Client: The target is a DUF2960 domain-containing protein from Photobacterium damselae. Its sequence, possibly one domain of the protein, is: MAQFQFFYKPDTLRKEITYLDPANEDFAQLKEQLLDRGYVASPYQIHAETESDALIKFRLVHKEYK
The binder is a nanobody, and the starting sequence is: QVQLQESGGGLVMTGGSLRLSCAVSGRTRSVFSVAWFRQAPGKEREFVSGMDWINGKTYSADSVKDRFTISRDKTKNTVYLQMNSLKPEDTAVYYCAAAGRALLLGIRDPENYDYWGQGTQVTVSS

Here is the predicted structure of the unmutated complex.
Amino acid sequence: MAQFQFFYKPDTLRKEITYLDPANEDFAQLKEQLLDRGYVASPYQIHAETESDALIKFRLVHKEYK
Amino acid sequence: QVQLQESGGGLVMTGGSLRLSCAVSGRTRSVFSVAWFRQAPGKEREFVSGMDWINGKTYSADSVKDRFTISRDKTKNTVYLQMNSLKPEDTAVYYCAAAGRALLLGIRDPENYDYWGQGTQVTVSS
Repeated sequence: MAQFQFFYKPDTLRKEITYLDPANEDFAQLKEQLLDRGYVASPYQIHAETESDALIKFRLVHKEYK
Repeated sequence: QVQLQESGGGLVMTGGSLRLSCAVSGRTRSVFSVAWFRQAPGKEREFVSGMDWINGKTYSADSVKDRFTISRDKTKNTVYLQMNSLKPEDTAVYYCAAAGRALLLGIRDPENYDYWGQGTQVTVSS
């Protein structure tokens, strides 16, 4: 079971998405790079065994229109 | 502005190995995704292997996933493609490509890449 902190870029039709492991020692630095480029941290904590499962969960929570 | 320069191509015997390099220069902090593509004569350009530069995850085409490995050296802004157990069907021009956006969805699609190298020829002989 791993943690996935998703980041996405709002207002794009392409749904630019990536994620970071919050336990990564470089997490704060990498997060700042994403924020500087207009990415937004997802407010949802995702736990999954694989990237594929994490992506499925992320898409479910971001079906909300907000 | 991002520039990509491939190197390491050449002639190799079936079963041999090569390591391709892609030097990334210019506004390297704007690069979020890098991938290798290849194109053989008379064929469409195809995805070989790619990397999300943010989280370090790698992806490879099924045809090469047990033989080719993509990696990076952050200190040199260089991406590598280690190619082992080469076959004649691996003969192609190999291209390095980069994008200034995260591509978790679409890393395999060449249309998502904004910057391309000139290519390096790999020839695998019997």
How does this design sit on the target?

Consultant: Everything here, structures and outcomes alike, is computed; nothing has been measured at the bench. Residues are numbered sequentially along each chain. In the model, the binder's three loops cover a target strand (I17 to L20), the neighbouring R14-K15-E16 loop and parts of two helices. In CDR1, F32 rests against target L34, R37 and Y39. In CDR2, D52 and N55 hydrogen-bond to T18, N55 also bonds to the backbone of Y19, I54 meets L34, and Y59 bonds to E51. In CDR3, A102 nestles among I17, T18 and Y39, while L104 and L105 cover I17 and its surroundings.

Client: Step one is N55->M, in CDR2. What happens?

Consultant: Predicted affinity falls sharply, so the template is unchanged. N55 bonds to T18 and to the backbone of Y19, and lies against Y19's ring. With M55 the model finds no placement it trusts. Methionine cannot replace those side-chain hydrogen bonds, which probably matters.

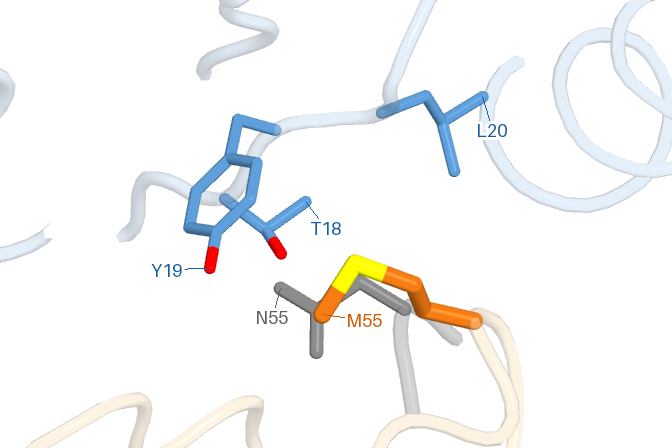
Close-up of N55->M beside target T18, Y19 and L20, with the old side chain gray, the new one orange and the target blue. Each close-up shows one of several predicted models, with close polar atoms joined by dashes; some don't hold up in repeat predictions, and the text doesn't count them.

Client: Step two pairs I54->S in CDR2 with R101->Q in CDR3. How does the pair do?

Consultant: It is much less likely to bind, by the model, and the template stays. I54 touches target L34; R101 lies along E16 but close to the like-charged R14. The prediction offers no dependable pose for the pair. Serine gives L34 less greasy surface, a possible reason, though the two swaps can't be separated.

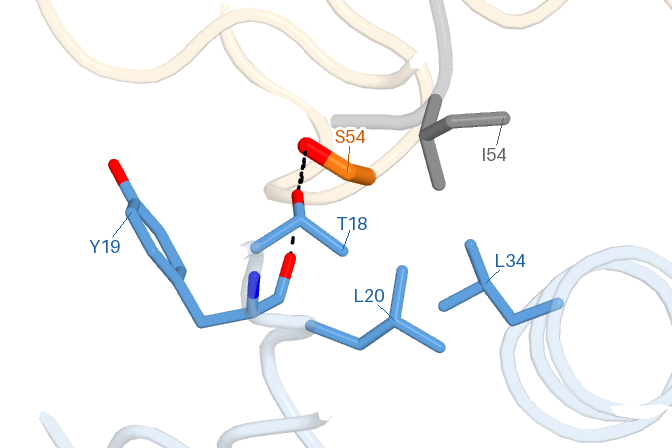
Close-up of I54->S with target T18, Y19, L20 and L34.

Client: Step three changes two CDR3 residues, A102->S and L105->F. Does the template move?

Consultant: No: predicted affinity drops a long way. A102 sits against I17, T18 and Y39, and its backbone bonds to Y39; L105 covers I17, L55 and R59. The modelled complex loses its definition with both swaps in. Phenylalanine's bulk may not fit where leucine did, but serine could equally be at fault.

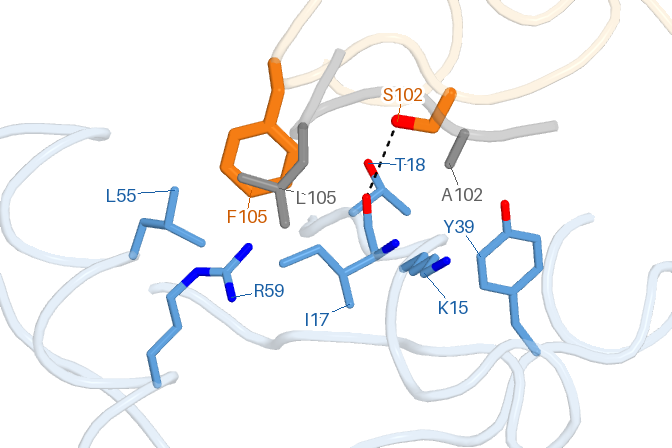
Close-up of L105->F and A102->S with target K15, I17, T18, Y39, L55 and R59.

Client: Step four also works in CDR3: A102->M with L104->N.

Consultant: Again a large predicted loss, and neither swap is kept. L104 shares a backbone-to-backbone hydrogen bond with I17, and its side chain reaches I17, Y19 and E51. No reliable arrangement emerges for M102 and N104. Polar asparagine is probably a poor match for I17, yet methionine's extra size at 102 is just as plausible a cause.

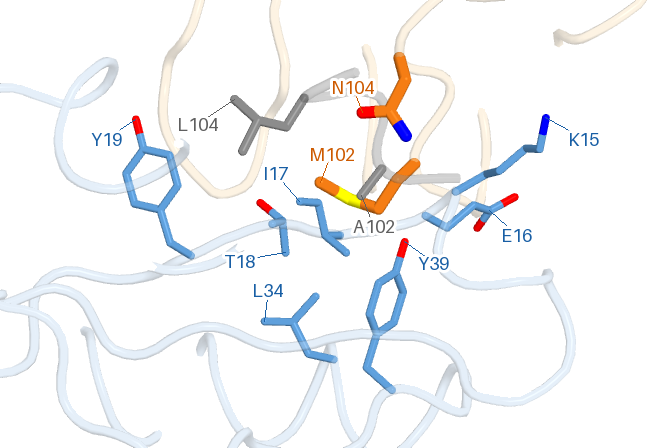
Close-up of A102->M and L104->N with target K15, E16, I17, T18, Y19, L34 and Y39.

Client: Step five joins K57->L in CDR2 to A102->N in CDR3. What does the model say?

Consultant: Far less likely to bind, by the model; the template holds. K57 lies against Y19, and A102 has the contacts already described. Neither new residue gets a trustworthy position. Asparagine is larger and more polar than alanine, which may disturb the spot beside I17, but K57->L is not cleared of blame.

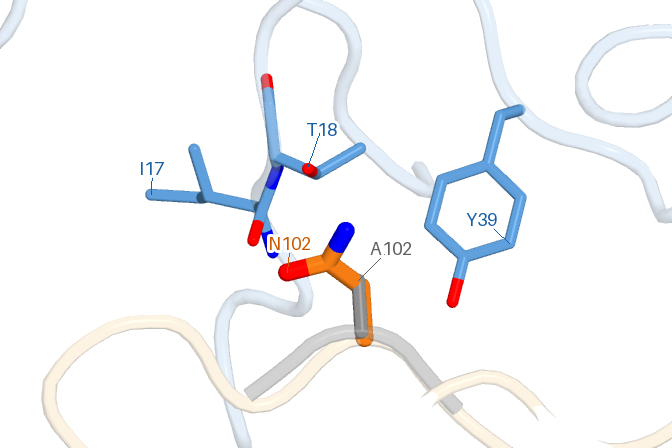
Close-up of A102->N laid onto the earlier design's pose, with target I17, T18 and Y39.

Client: Step six is G100->R plus A102->S, both in CDR3.

Consultant: Predicted affinity falls, though less drastically, and the template is kept. G100's backbone bond to R37 goes, and R100 finds no lasting partner. S102 bonds to T18 but gives up I17 and Y39. D52 and N55 both lose their bonds to T18. Arginine brings a positive charge near positive R37, one possible cost; the pairing hides which swap matters more.

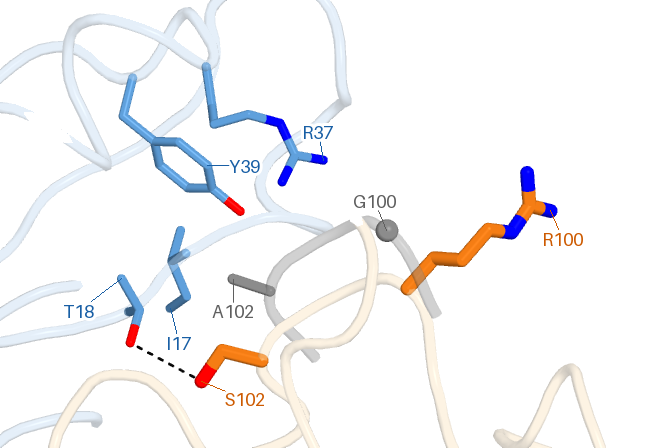
Close-up of A102->S and G100->R with target I17, T18, R37 and Y39.

Client: Step seven is a single swap in CDR1, F32->W. Is the larger ring helpful?

Consultant: It is less likely to bind, by the model, so F32 remains. W32 keeps L34, R37 and Y39 and adds Q33, while L104 newly reaches T18. On paper that is more contact, so the contacts don't explain the fall. Tryptophan's size may carry a cost they don't show.

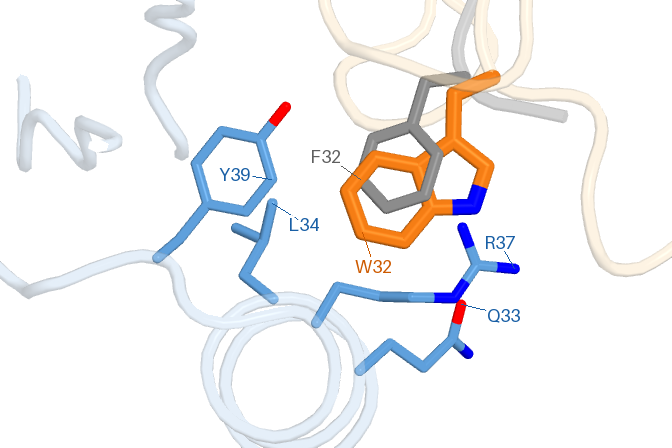
Close-up of F32->W with target Q33, L34, R37 and Y39.

Client: Step eight is N112->Y, near the end of CDR3.

Consultant: Predicted affinity is essentially unchanged, and the template stays as it was. N112 hydrogen-bonds to R14; Y112 only grazes it. That bond apparently contributes little to the predicted binding.

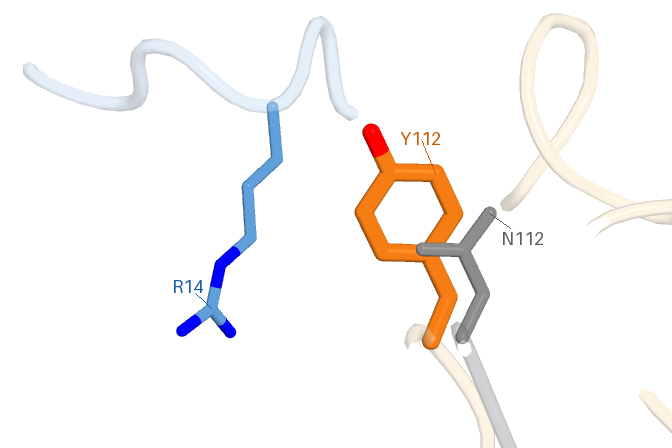
Close-up of N112->Y with target R14.

Client: Step nine returns to position 100, alone this time: G100->V.

Consultant: The model sees no real difference, and the swap isn't carried forward. G100's backbone bond to R37 disappears and V100 settles on nothing, but the backbones of R29 and V31 now bond to R37. F32 gains T18 while N55 loses Y19. The new contacts may simply offset the lost ones.

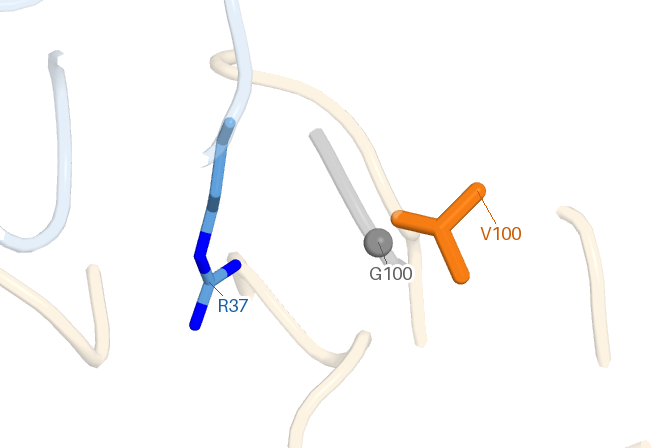
Close-up of G100->V with target R37.

Client: Step ten makes two CDR1 swaps, S30->Y and S33->A.

Consultant: Predicted affinity rises, and both swaps enter the template. S30 offered only a backbone bond to R37; Y30 lays its side chain against that residue. R29 now meets Q33 through both backbone and side chain, and I54 adds T18, though G100 loses its backbone bond to R37. Tyrosine's broad ring probably helps cover R37. Residue 33 has no lasting target contact before or after, so its share is unknown.

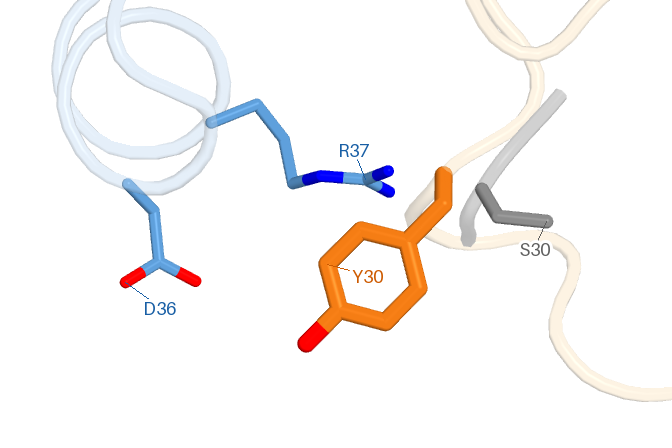
Close-up of S30->Y with target D36 and R37.

Client: On that new template, step eleven tries R101->G and A102->S in CDR3.

Consultant: A steep predicted fall; neither is adopted. R101 lies along E16, and A102 still fills its place among I17, T18 and Y39. The model cannot place the altered loop with any assurance. Glycine has no side chain to offer E16, which may contribute, but A102->S came with it.

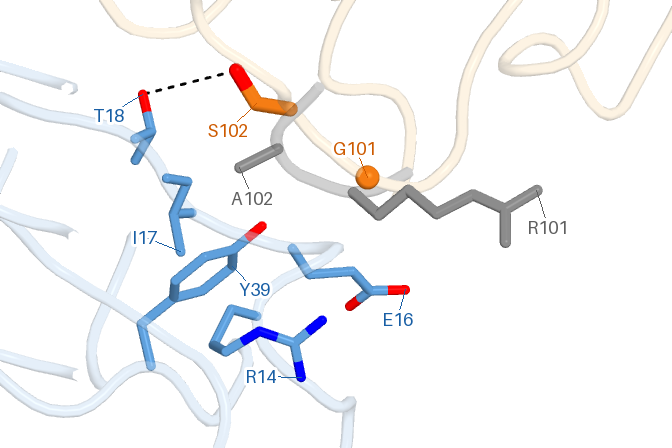
Close-up of A102->S and R101->G with target R14, E16, I17, T18 and Y39.

Client: Step twelve combines R29->D in CDR1 with L103->Y in CDR3.

Consultant: Much less likely to bind, by the model, and the template stands. R29 loses Q33, and D29 makes only slight contact with R37. Y103 does gain K15 and E16, where L103 merely brushed I17, and several backbone bonds appear. Yet D52 and N55 lose their bonds to T18. Placing a negative charge near the target's acidic D36 may hurt, though the swaps can't be untangled.

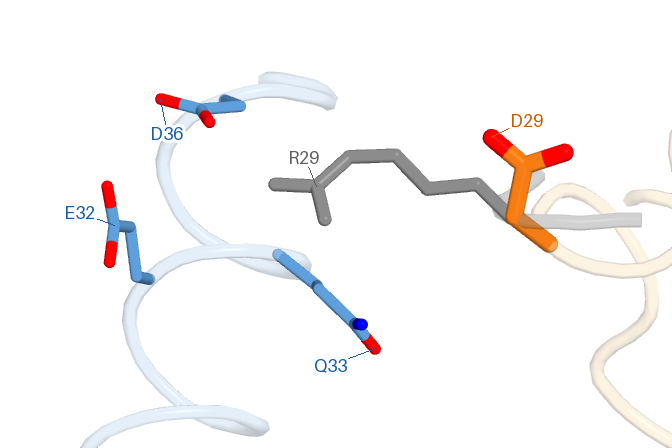
Close-up of R29->D with target E32, Q33 and D36.

Client: Step thirteen isolates position 103: L103->G.

Consultant: Predicted affinity drops heavily, so L103 stays. Both residues touch I17 only lightly, and the one listed loss is R29's contact with Q33. That seems too little to account for the size of the fall. Glycine's flexibility may loosen CDR3.

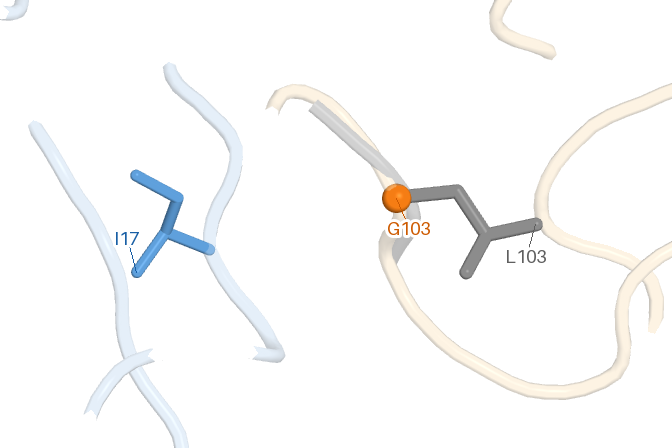
Close-up of L103->G with target I17.

Client: Step fourteen is G100->R by itself, on the template that has Y30 and A33.

Consultant: This one is more likely to bind, by the model, and R100 joins the template. G100 had only slight contact with R37; R100 puts a like charge near it, which should not help by itself. Y30 and F32 both gain Q33, which may offset that, but the contacts don't fully explain the gain.

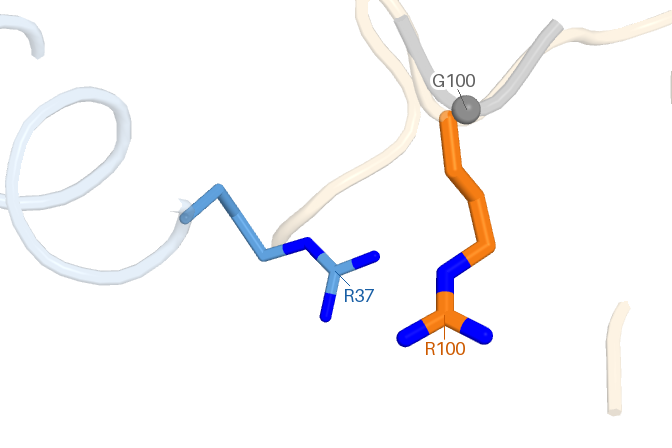
Close-up of G100->R with target R37.

Client: Step fifteen pairs W53->T in CDR2 with L103->I in CDR3.

Consultant: Predicted affinity rises again, and both swaps are kept. Position 53 has no lasting target contact either way, and I103, like L103, just grazes I17. Listed bonds are actually lost: R29's backbone to Q33, N55 to T18, and L104's backbone to I17. The contacts offer no explanation, and credit can't be divided.

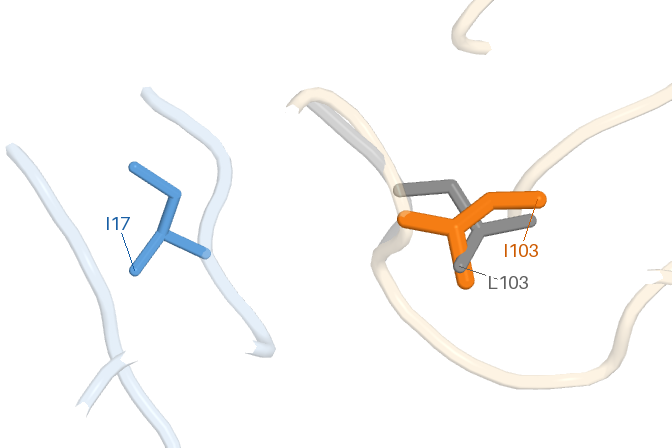
Close-up of L103->I with target I17.

Client: Step sixteen makes two CDR2 swaps, N55->F and Y59->R.

Consultant: The predicted loss is large, and the template is retained. N55 now only leans on Y19, while Y59 both bonds to and covers E51. The modelled pose becomes unreliable. R59 has the right charge for E51, so charge alone evidently isn't enough to rescue the pair; phenylalanine's bulk at 55 may be a problem.

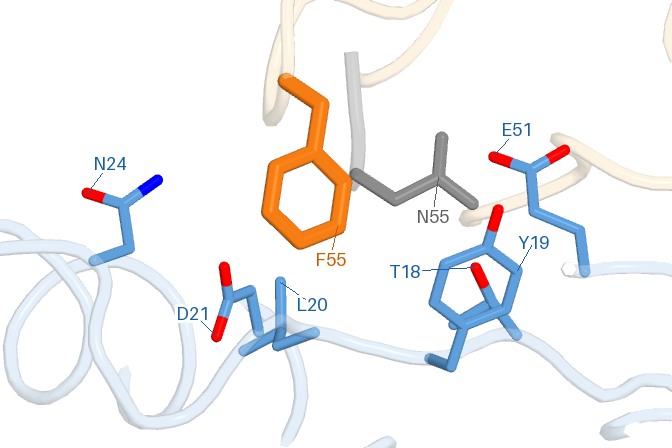
Close-up of N55->F with target T18, Y19, L20, D21, N24 and E51.

Client: Step seventeen is Y30->V in CDR1 with A102->P in CDR3.

Consultant: Far less likely to bind, by the model; both swaps are dropped. Y30 by now covers Q33, D36 and R37 and bonds to D36, while A102's backbone bonds to both I17 and Y39. No credible pose survives. Proline's restricted backbone is ill suited to such bonding, a likely factor, though valine also removes Y30's ring and hydroxyl.

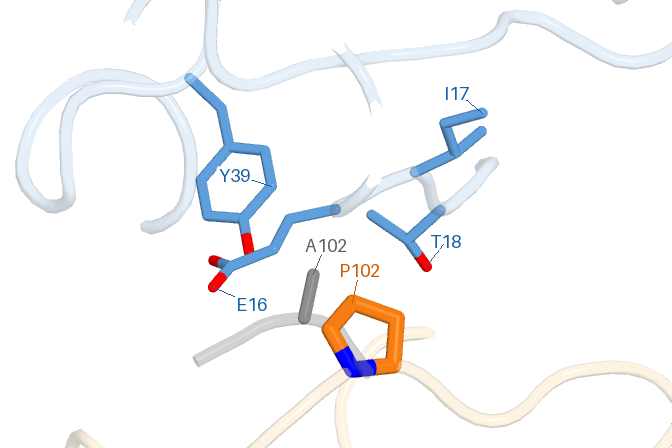
Close-up of A102->P with target E16, I17, T18 and Y39.

Client: Which design is best overall, then?

Consultant: The template from step fifteen, carrying S30->Y, S33->A, W53->T, G100->R and L103->I. Its predicted affinity is far above the starting design's. Its sequence is: QVQLQESGGGLVMTGGSLRLSCAVSGRTRYVFAVAWFRQAPGKEREFVSGMDTINGKTYSADSVKDRFTISRDKTKNTVYLQMNSLKPEDTAVYYCAAARRAILLGIRDPENYDYWGQGTQVTVSS

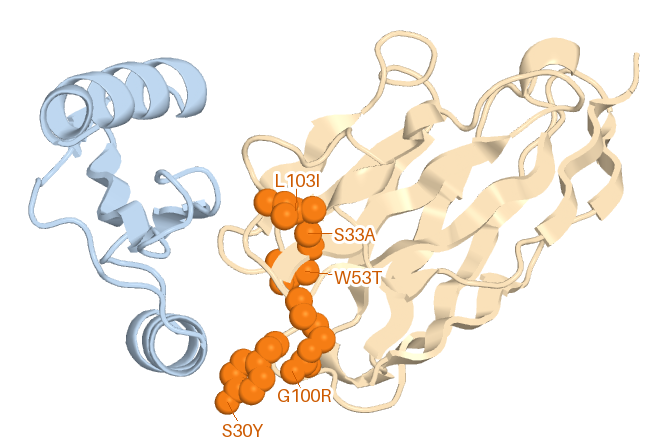
The whole final complex, with the target pale blue, the binder pale orange, and the side chains that differ from the start shown as orange spheres.

Client: What does this target want from a binder?

Consultant: The predictions favor a small residue at 102, tucked against I17, T18 and Y39 with its backbone free to bond. Serine, methionine, asparagine and proline all accompany losses there, though never alone. Beside it, leucines at 104 and 105 suit the greasy strand; their replacements were tested only in pairs.

In CDR2, keep N55: methionine alone fails, and phenylalanine fails in a pair. Its bond to T18 is not essential, since the best design lacks it. D52 still bonds to T18, I54 covers T18, L20 and L34, and Y59 serves E51.

On the helix, an aromatic ring at 30 looks useful over Q33, D36 and R37, and phenylalanine at 32 is preferred to tryptophan. A positive R29 suits D36, with which it forms a modelled salt bridge; unchanged K74 does the same with D26.

Position 100 depends on context: arginine helps alone on the later template, but not alongside A102->S on the earlier one. At 103, avoid glycine; isoleucine is acceptable, at least with W53->T. Position 112 tolerates change. Above all, don't judge a swap by its contact list alone: more contact did not always mean stronger predicted binding.